The starting design is a helical minibinder of 87 residues that rests its third and fourth helices, and the loop between them, against a DUF2853 domain-containing protein. Nothing here was measured in an experiment: all structures and effects on binding are computational predictions.

Target sequence: MGKRDDLIAKYAEDLSTKCGVTPDMALLTKVTIGCGPAIYDADASTVAGSSVSELETVKEKFLIKKLGLADGPELMAAIETAIETYGKSERHKYRAVVYYLLVKHFGKEAVYG

Starting binder sequence: MAVIMRLLRKFRRGEPISERDYRALKRAFRREFGKEAEIYALIAYKLGLEDQKGGFTAADREEIFQDNLMVVREGQEEVARRRAAAQ

At the centre of the site are the target's Pro37 and Tyr40. The binder surrounds the proline with Ile43, Asp67, Asn68, Val71 and its own Tyr40, and meets the target's tyrosine with Leu47, Ile64 and a hydrogen bond from Asp67. Salt bridges ring this patch, joining binder Lys46 to target Asp41, binder Glu63 and Asp67 to target Arg4, and binder Glu36 and Glu78 to target Lys61 and Lys65, respectively. Binder Phe56 and Asp60 lie against target Lys3. Every mutation below is made in the binder, on the current lead, which at first is this design.

With arginine in place of Lys46, predicted affinity rises. The lysine, on helix 3, forms a salt bridge with target Asp41, whereas arginine pairs with both Asp41 and Asp43. Its longer reach and broad guanidinium group probably suit a loop that presents neighbouring carboxylates. The gain comes even though binder Glu63 loses its bonds to target Arg4, and this mutant becomes the current lead.

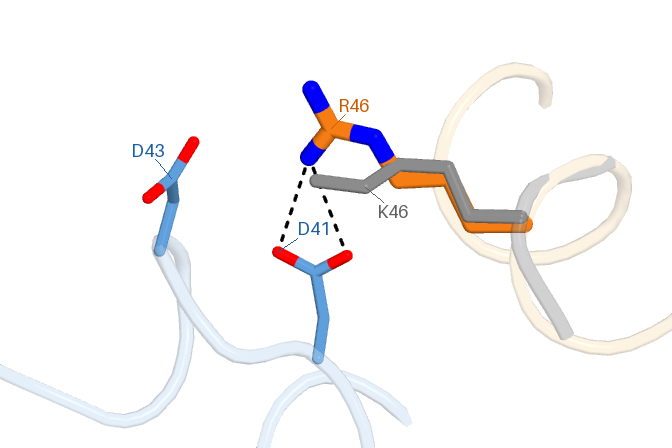
Arginine in place of Lys46, with the old side chain in gray, the new one in orange, and target Asp41 and Asp43 in blue. These views use one predicted model apiece and draw its polar contacts as dashes; the text goes by what most predictions agree on, which may be fewer bonds.

Tyrosine in place of Arg46 makes predicted affinity fall sharply. The mutant cannot be placed reliably on the target, so its contacts are unknown. A neutral ring cannot reproduce the salt bridges to target Asp41 and Asp43, which is the likely cause. Arginine stays.

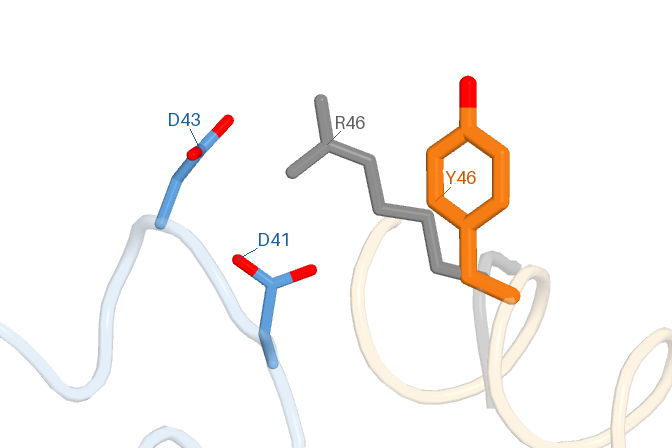
Tyrosine in place of Arg46, shown with target Asp41 and Asp43.

Glutamine in place of Glu36 leaves predicted affinity about the same. In the current lead this helix 3 glutamate only grazes target Lys61, and glutamine does likewise. The charge seems to matter little at so marginal a contact, and the mutation is not kept.

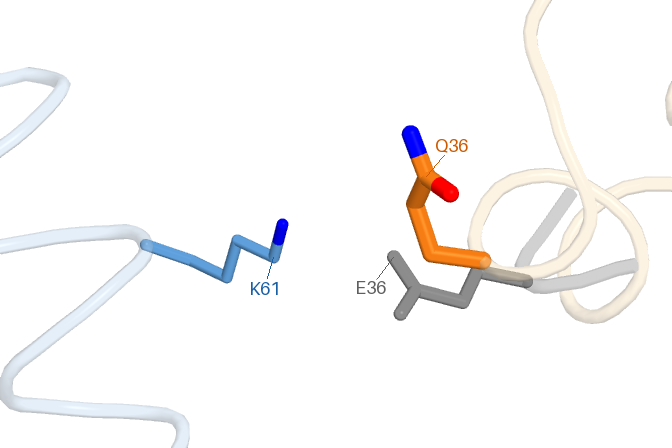
Glutamine in place of Glu36, shown with target Lys61.

The next mutant has methionine in place of Ile43, serine in place of Phe56 and aspartate in place of Glu78, and is far inferior by the score. In the lead, Ile43 fits against target Pro37, Ala38, Asp41 and Ala44, Phe56 covers target Lys3, and Glu78 pairs with target Lys65. No dependable arrangement emerges for the mutant. Disturbed nonpolar packing is a plausible reason, but no single mutation can be blamed, and all are dropped.

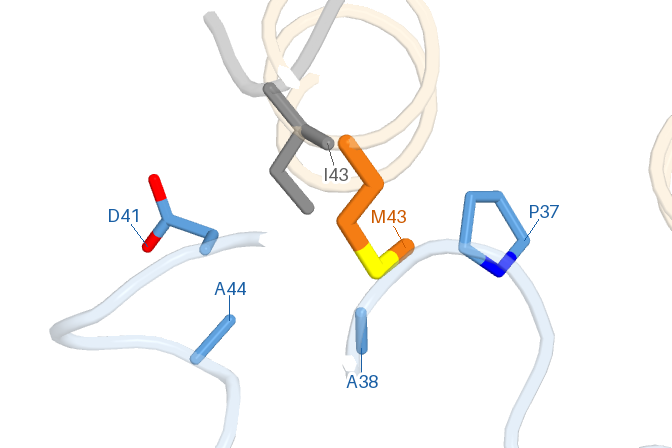
Methionine in place of Ile43, shown with target Pro37, Ala38, Asp41 and Ala44.

With isoleucine in place of Phe56, phenylalanine in place of Glu63 and tyrosine in place of Asp67, the modelled interface deteriorates severely. The binder's position becomes uncertain. Of the original residues, Asp67 has the most varied role: a salt bridge to target Arg4, a hydrogen bond to target Tyr40 and contact with target Gly36 and Pro37. A bulky neutral ring probably cannot stand in for it, although the other mutations may contribute. The lead is unchanged.

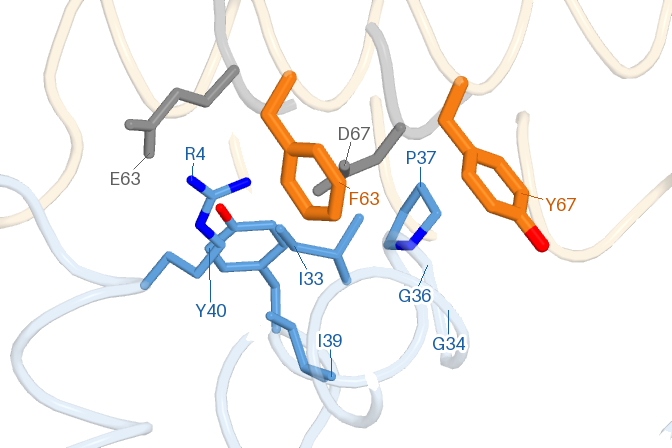
Tyrosine in place of Asp67 and phenylalanine in place of Glu63, with target residues including Arg4, Pro37 and Tyr40.

Combining leucine in place of Glu36, tryptophan in place of Phe56 and histidine in place of Glu78 greatly decreases predicted affinity. The mutant removes acids near target Lys61 and Lys65 and enlarges the ring beside target Lys3. Without a trustworthy model of the complex, lost charge cannot be distinguished from poor fit. None of these mutations is retained.

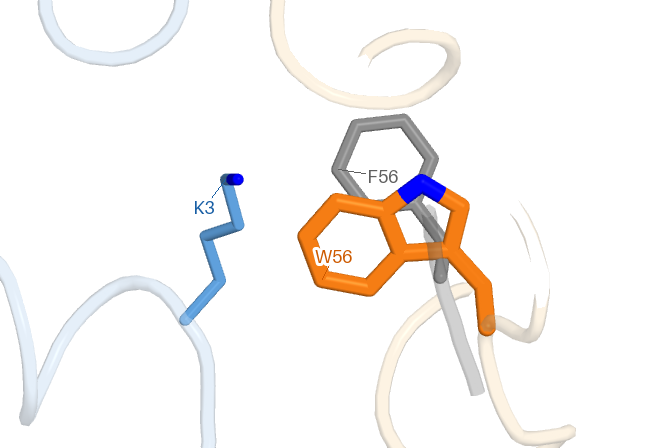
Tryptophan in place of Phe56, laid onto the earlier design's pose beside target Lys3.

Lysine in place of Leu49 is superior by the score. Neither side chain makes lasting contact with the target from this helix 3 position, so the contacts do not explain the gain. Lysine may simply suit the binder's surface better. It joins Arg46 in the current lead.

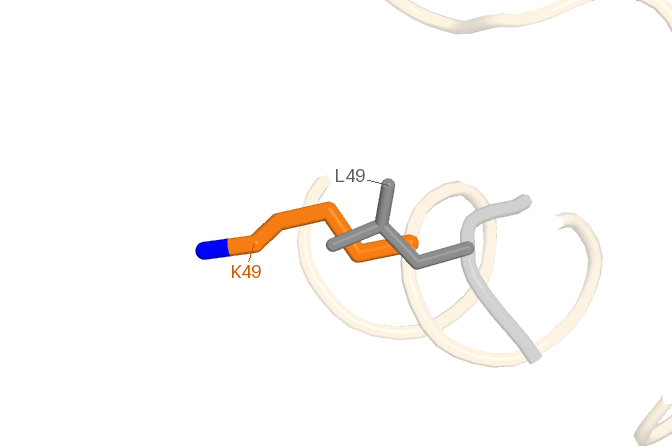
Lysine in place of Leu49, with no target residue near enough to be drawn.

When the binder carries arginine in place of Leu42, predicted affinity falls steeply. Here too, neither residue holds a contact with the target, but the adjacent Ile43 loses touch with target Ala44. Leucine may help to seat helix 3 within the binder in a way that a charged side chain cannot. It is left in place.

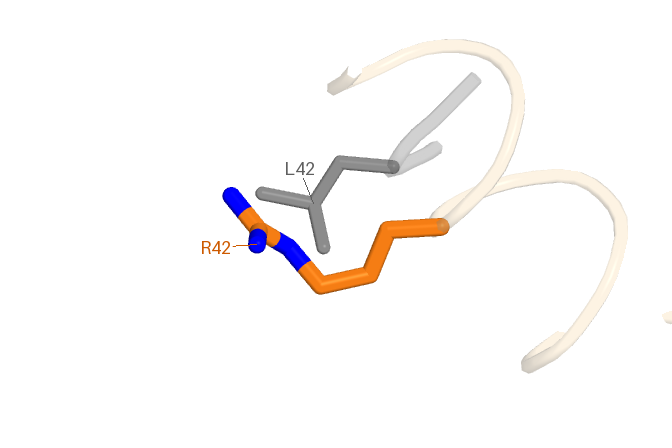
Arginine in place of Leu42, with no target residue near enough to be drawn.

Tyrosine in place of Ile64 causes a large decrease in predicted affinity. Isoleucine, on helix 4, rests against target Tyr40, and the new ring reaches target Pro37 as well. Meanwhile, binder Ile43 loses its contacts with target Pro37 and Ala44. The larger residue appears to gain its extra contact by displacing a better one, and the lead keeps isoleucine.

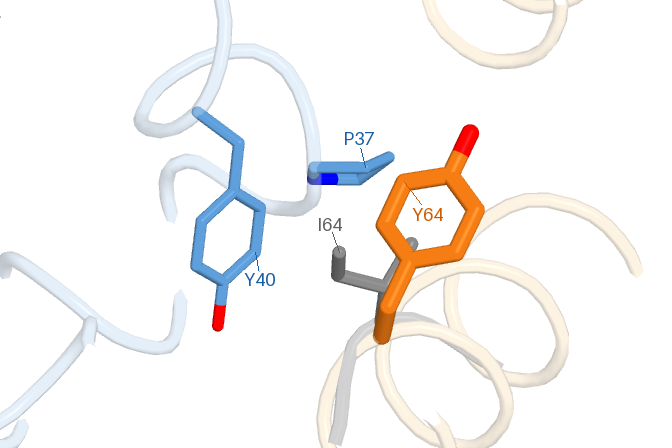
Tyrosine in place of Ile64, shown with target Pro37 and Tyr40.

A mutant with valine in place of Arg46, threonine in place of Gly55 and tyrosine in place of Met70 is much inferior by the score. In the lead, Arg46 bridges the target's loop aspartates, the Gly55 backbone hydrogen-bonds to target Lys3, and Met70 lies over target Ile33 and Gly34. The mutant has no well-defined placement and is set aside. Losing arginine is a reasonable suspect, but its effect is not isolated.

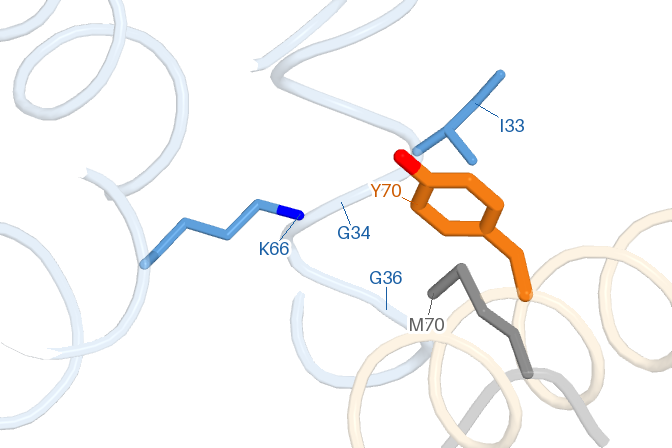
Tyrosine in place of Met70, shown with target Ile33, Gly34, Gly36 and Lys66.

With threonine in place of Leu7, methionine in place of Leu47 and serine in place of Thr57, predicted affinity decreases. Only position 47 is in regular contact with the target, and methionine meets target Tyr40 as leucine does. Binder Arg82 also moves away from the like charge of target Lys65, which should do no harm. The contacts thus offer no clear explanation, and the lead stands.

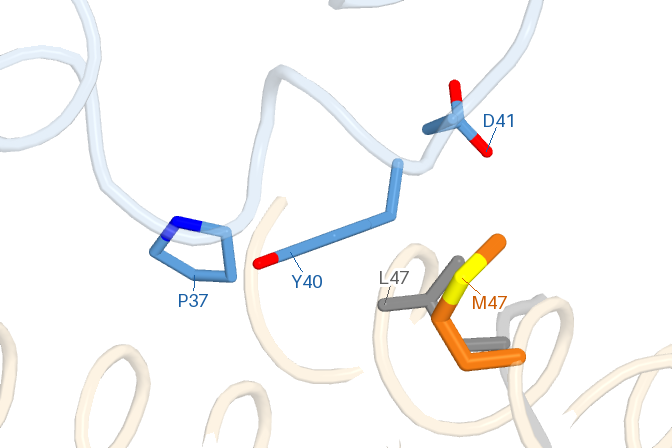
Methionine in place of Leu47, shown with target Pro37, Tyr40 and Asp41.

Putting lysine back in place of Arg46 makes the modelled interface deteriorate markedly. The salt bridge to target Asp41 survives, but the one to Asp43 disappears, as does the contact between binder Ile43 and target Ala44. This mirrors the first mutant and suggests that the shape of arginine matters as well as its charge. Arg46 is retained.

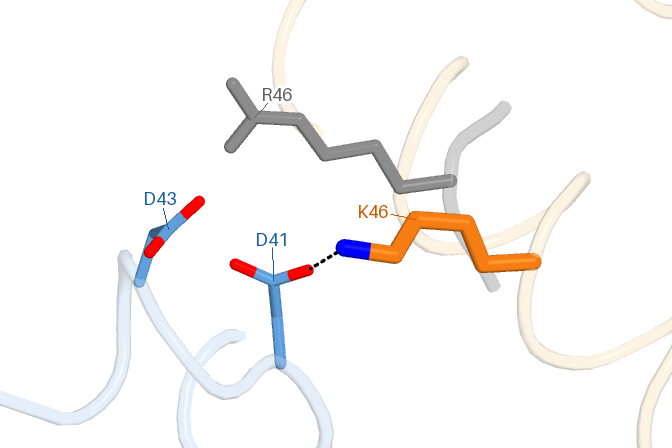
Lysine in place of Arg46, shown with target Asp41 and Asp43.

Alanine in place of Gly55 increases predicted affinity. This loop glycine makes a backbone hydrogen bond to target Lys3, while alanine only brushes that residue, so direct contacts do not account for the result. Alanine allows fewer backbone conformations and may steady the loop. The current lead now carries Arg46, Lys49 and Ala55.

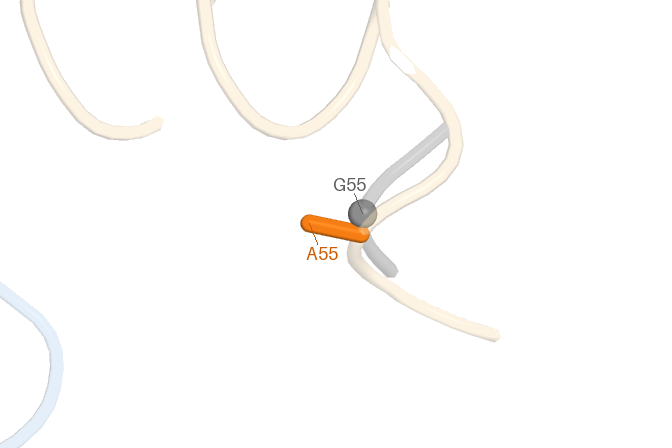
Alanine in place of Gly55, with no target residue near enough to be drawn.

With tyrosine in place of Glu78, predicted affinity falls. The glutamate, on helix 4, by now makes only glancing contact with target Lys65, whereas tyrosine lies against it. An acid probably complements this lysine better than a ring does, even at a distance. The mutation is discarded.

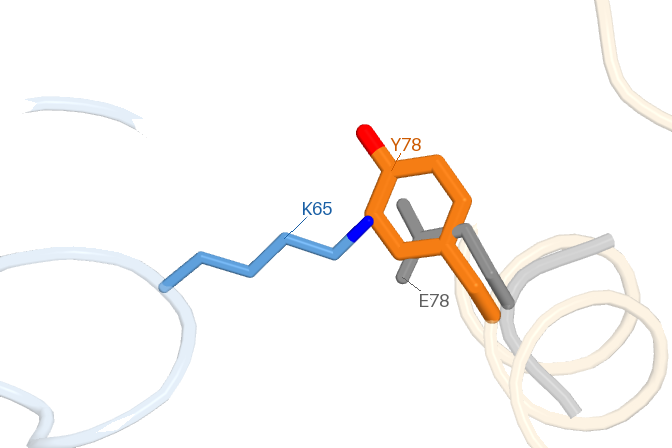
Tyrosine in place of Glu78, shown with target Lys65.

Arginine in place of Val71 is inferior by the score. Valine's nonpolar contact with target Pro37 gives way to a hydrogen bond with the backbone of target Gly34. Among other shifts, binder Glu63 engages target Arg4, but binder Met70 and Phe56 lose contact with target Gly34 and Tyr40, respectively. The new bonds apparently do not repay the lost packing, so valine remains.

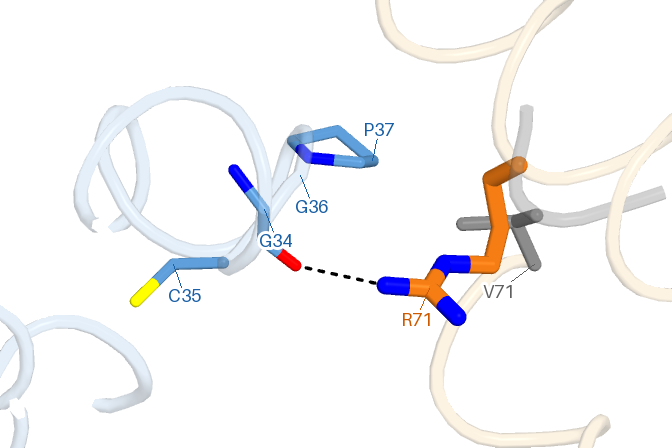
Arginine in place of Val71, shown with target Gly34, Cys35, Gly36 and Pro37.

Aspartate in place of Glu78, this time alone, leaves predicted affinity essentially level. The shorter acid forms a salt bridge with target Lys65, which glutamate hardly reaches. Salt bridges at an interface's edge compete with water and often add little, as may be the case here. The lead keeps glutamate.

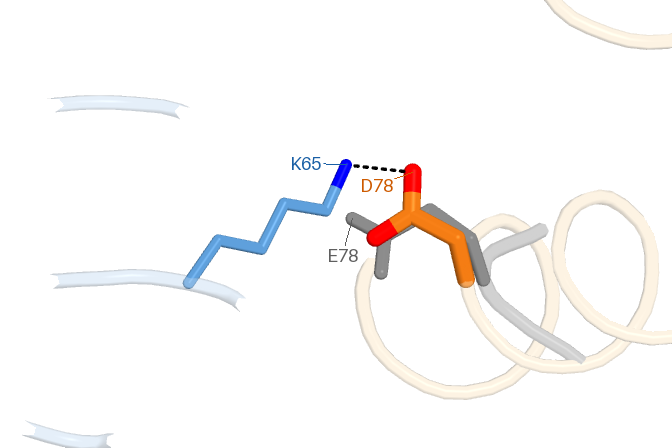
Aspartate in place of Glu78, shown with target Lys65.

With valine in place of Ile64, glutamate in place of Asn68 and alanine in place of Val71, predicted affinity falls a long way. Val64 still meets target Tyr40 and Glu68 still meets target Pro37, but Ala71 scarcely reaches the proline. Binder Asp60 also loses its hydrogen bond to target Lys3, although binder Glu63 gains bonds nearby. Thinner packing and a charge beside the proline could both contribute. The set is not carried forward.

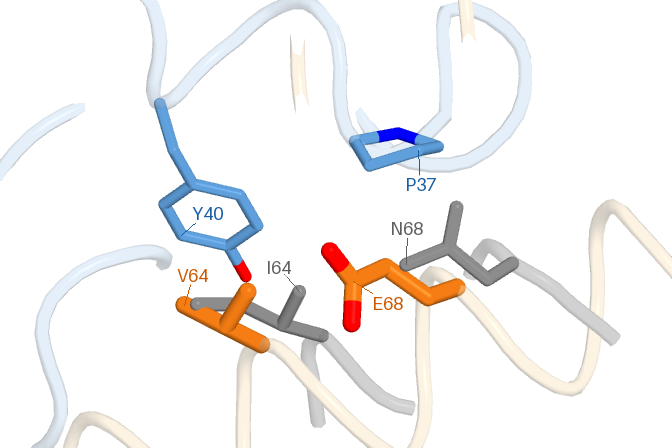
Valine in place of Ile64 and glutamate in place of Asn68, shown with target Pro37 and Tyr40.

Glutamine in place of Asp60 makes the modelled interface deteriorate greatly. Both residues touch target Lys3 from helix 4, but only aspartate hydrogen-bonds to its backbone. Binder Phe56 also parts from target Tyr40, while binder Glu63 gains contact with target Arg4. The short carboxylate probably anchors this end of the interface, and it is kept.

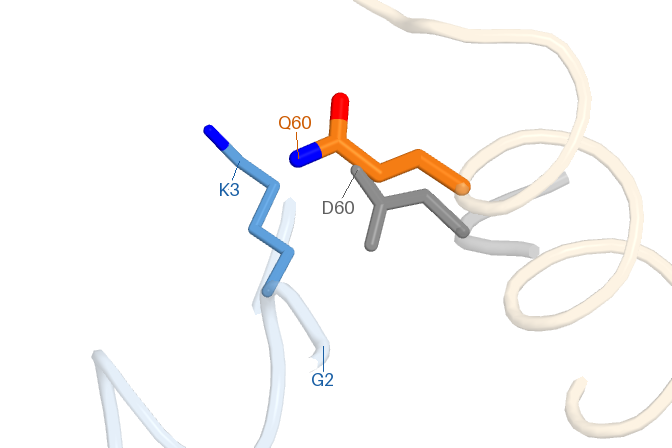
Glutamine in place of Asp60, shown with target Gly2 and Lys3.

With threonine in place of Leu7, tyrosine in place of Ala37 and glutamine in place of Glu63, the modelled interface improves. Glu63 only skims target Arg4 and Tyr40, whereas glutamine settles against Arg4. Positions 7 and 37 have no persistent target contact before or after, but they could act through the binder's fold, so the gain belongs to the set. All three mutations enter the lead.

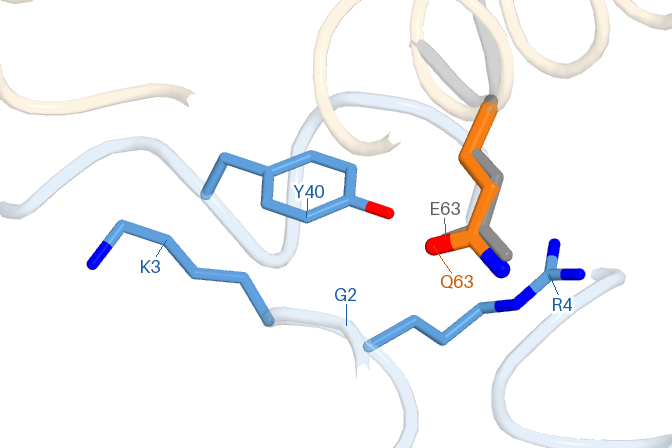
Glutamine in place of Glu63, shown with target Gly2, Lys3, Arg4 and Tyr40.

This mutant is the best of the series, with predicted affinity far above that of the starting design. It differs from the start by Thr7, Tyr37, Arg46, Lys49, Ala55 and Gln63.

Final binder sequence: MAVIMRTLRKFRRGEPISERDYRALKRAFRREFGKEYEIYALIAYRLGKEDQKGAFTAADREQIFQDNLMVVREGQEEVARRRAAAQ

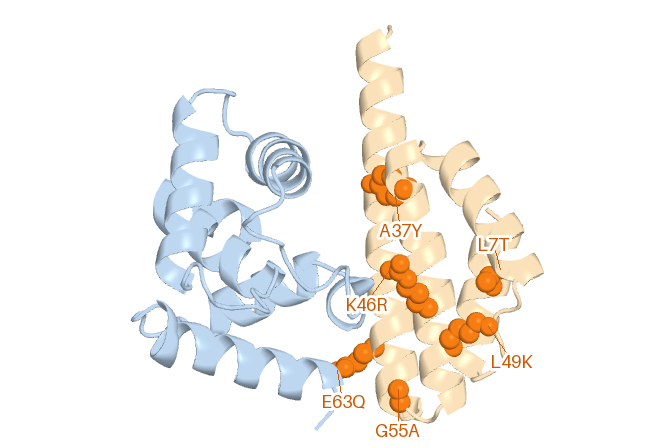
The whole final complex, with the target in pale blue, the binder in pale orange and the side chains that differ from the start as orange spheres.

For this target, the predictions favor a closely fitted, mostly nonpolar centre around its Pro37 and Tyr40. The binder supplies this with Ile43, Leu47, Ile64 and Val71, supported by its own Tyr40, the ring of Phe56 and the neutral Asn68, while Met70 covers target Ile33 and Gly34. Several of these were changed only in combination, and binder Tyr40 not at all, so their individual requirements are less certain.

Around that centre, the predictions favor polar side chains of the appropriate length and shape. The clearest cases are arginine at binder position 46, spanning target Asp41 and Asp43, and aspartate at 60, bonding to the backbone of target Lys3. The best design also keeps Asp67 between target Arg4 and Tyr40, and has lysine at 49, alanine at 55 and glutamine at 63. The rim appears more forgiving, accepting glutamine at 36 and either acid at 78. The changes to avoid, by these predictions, are replacing Arg46 or Asp60, putting tyrosine at 64 or 78, putting arginine at 42 or 71, and reshaping several central contacts at once.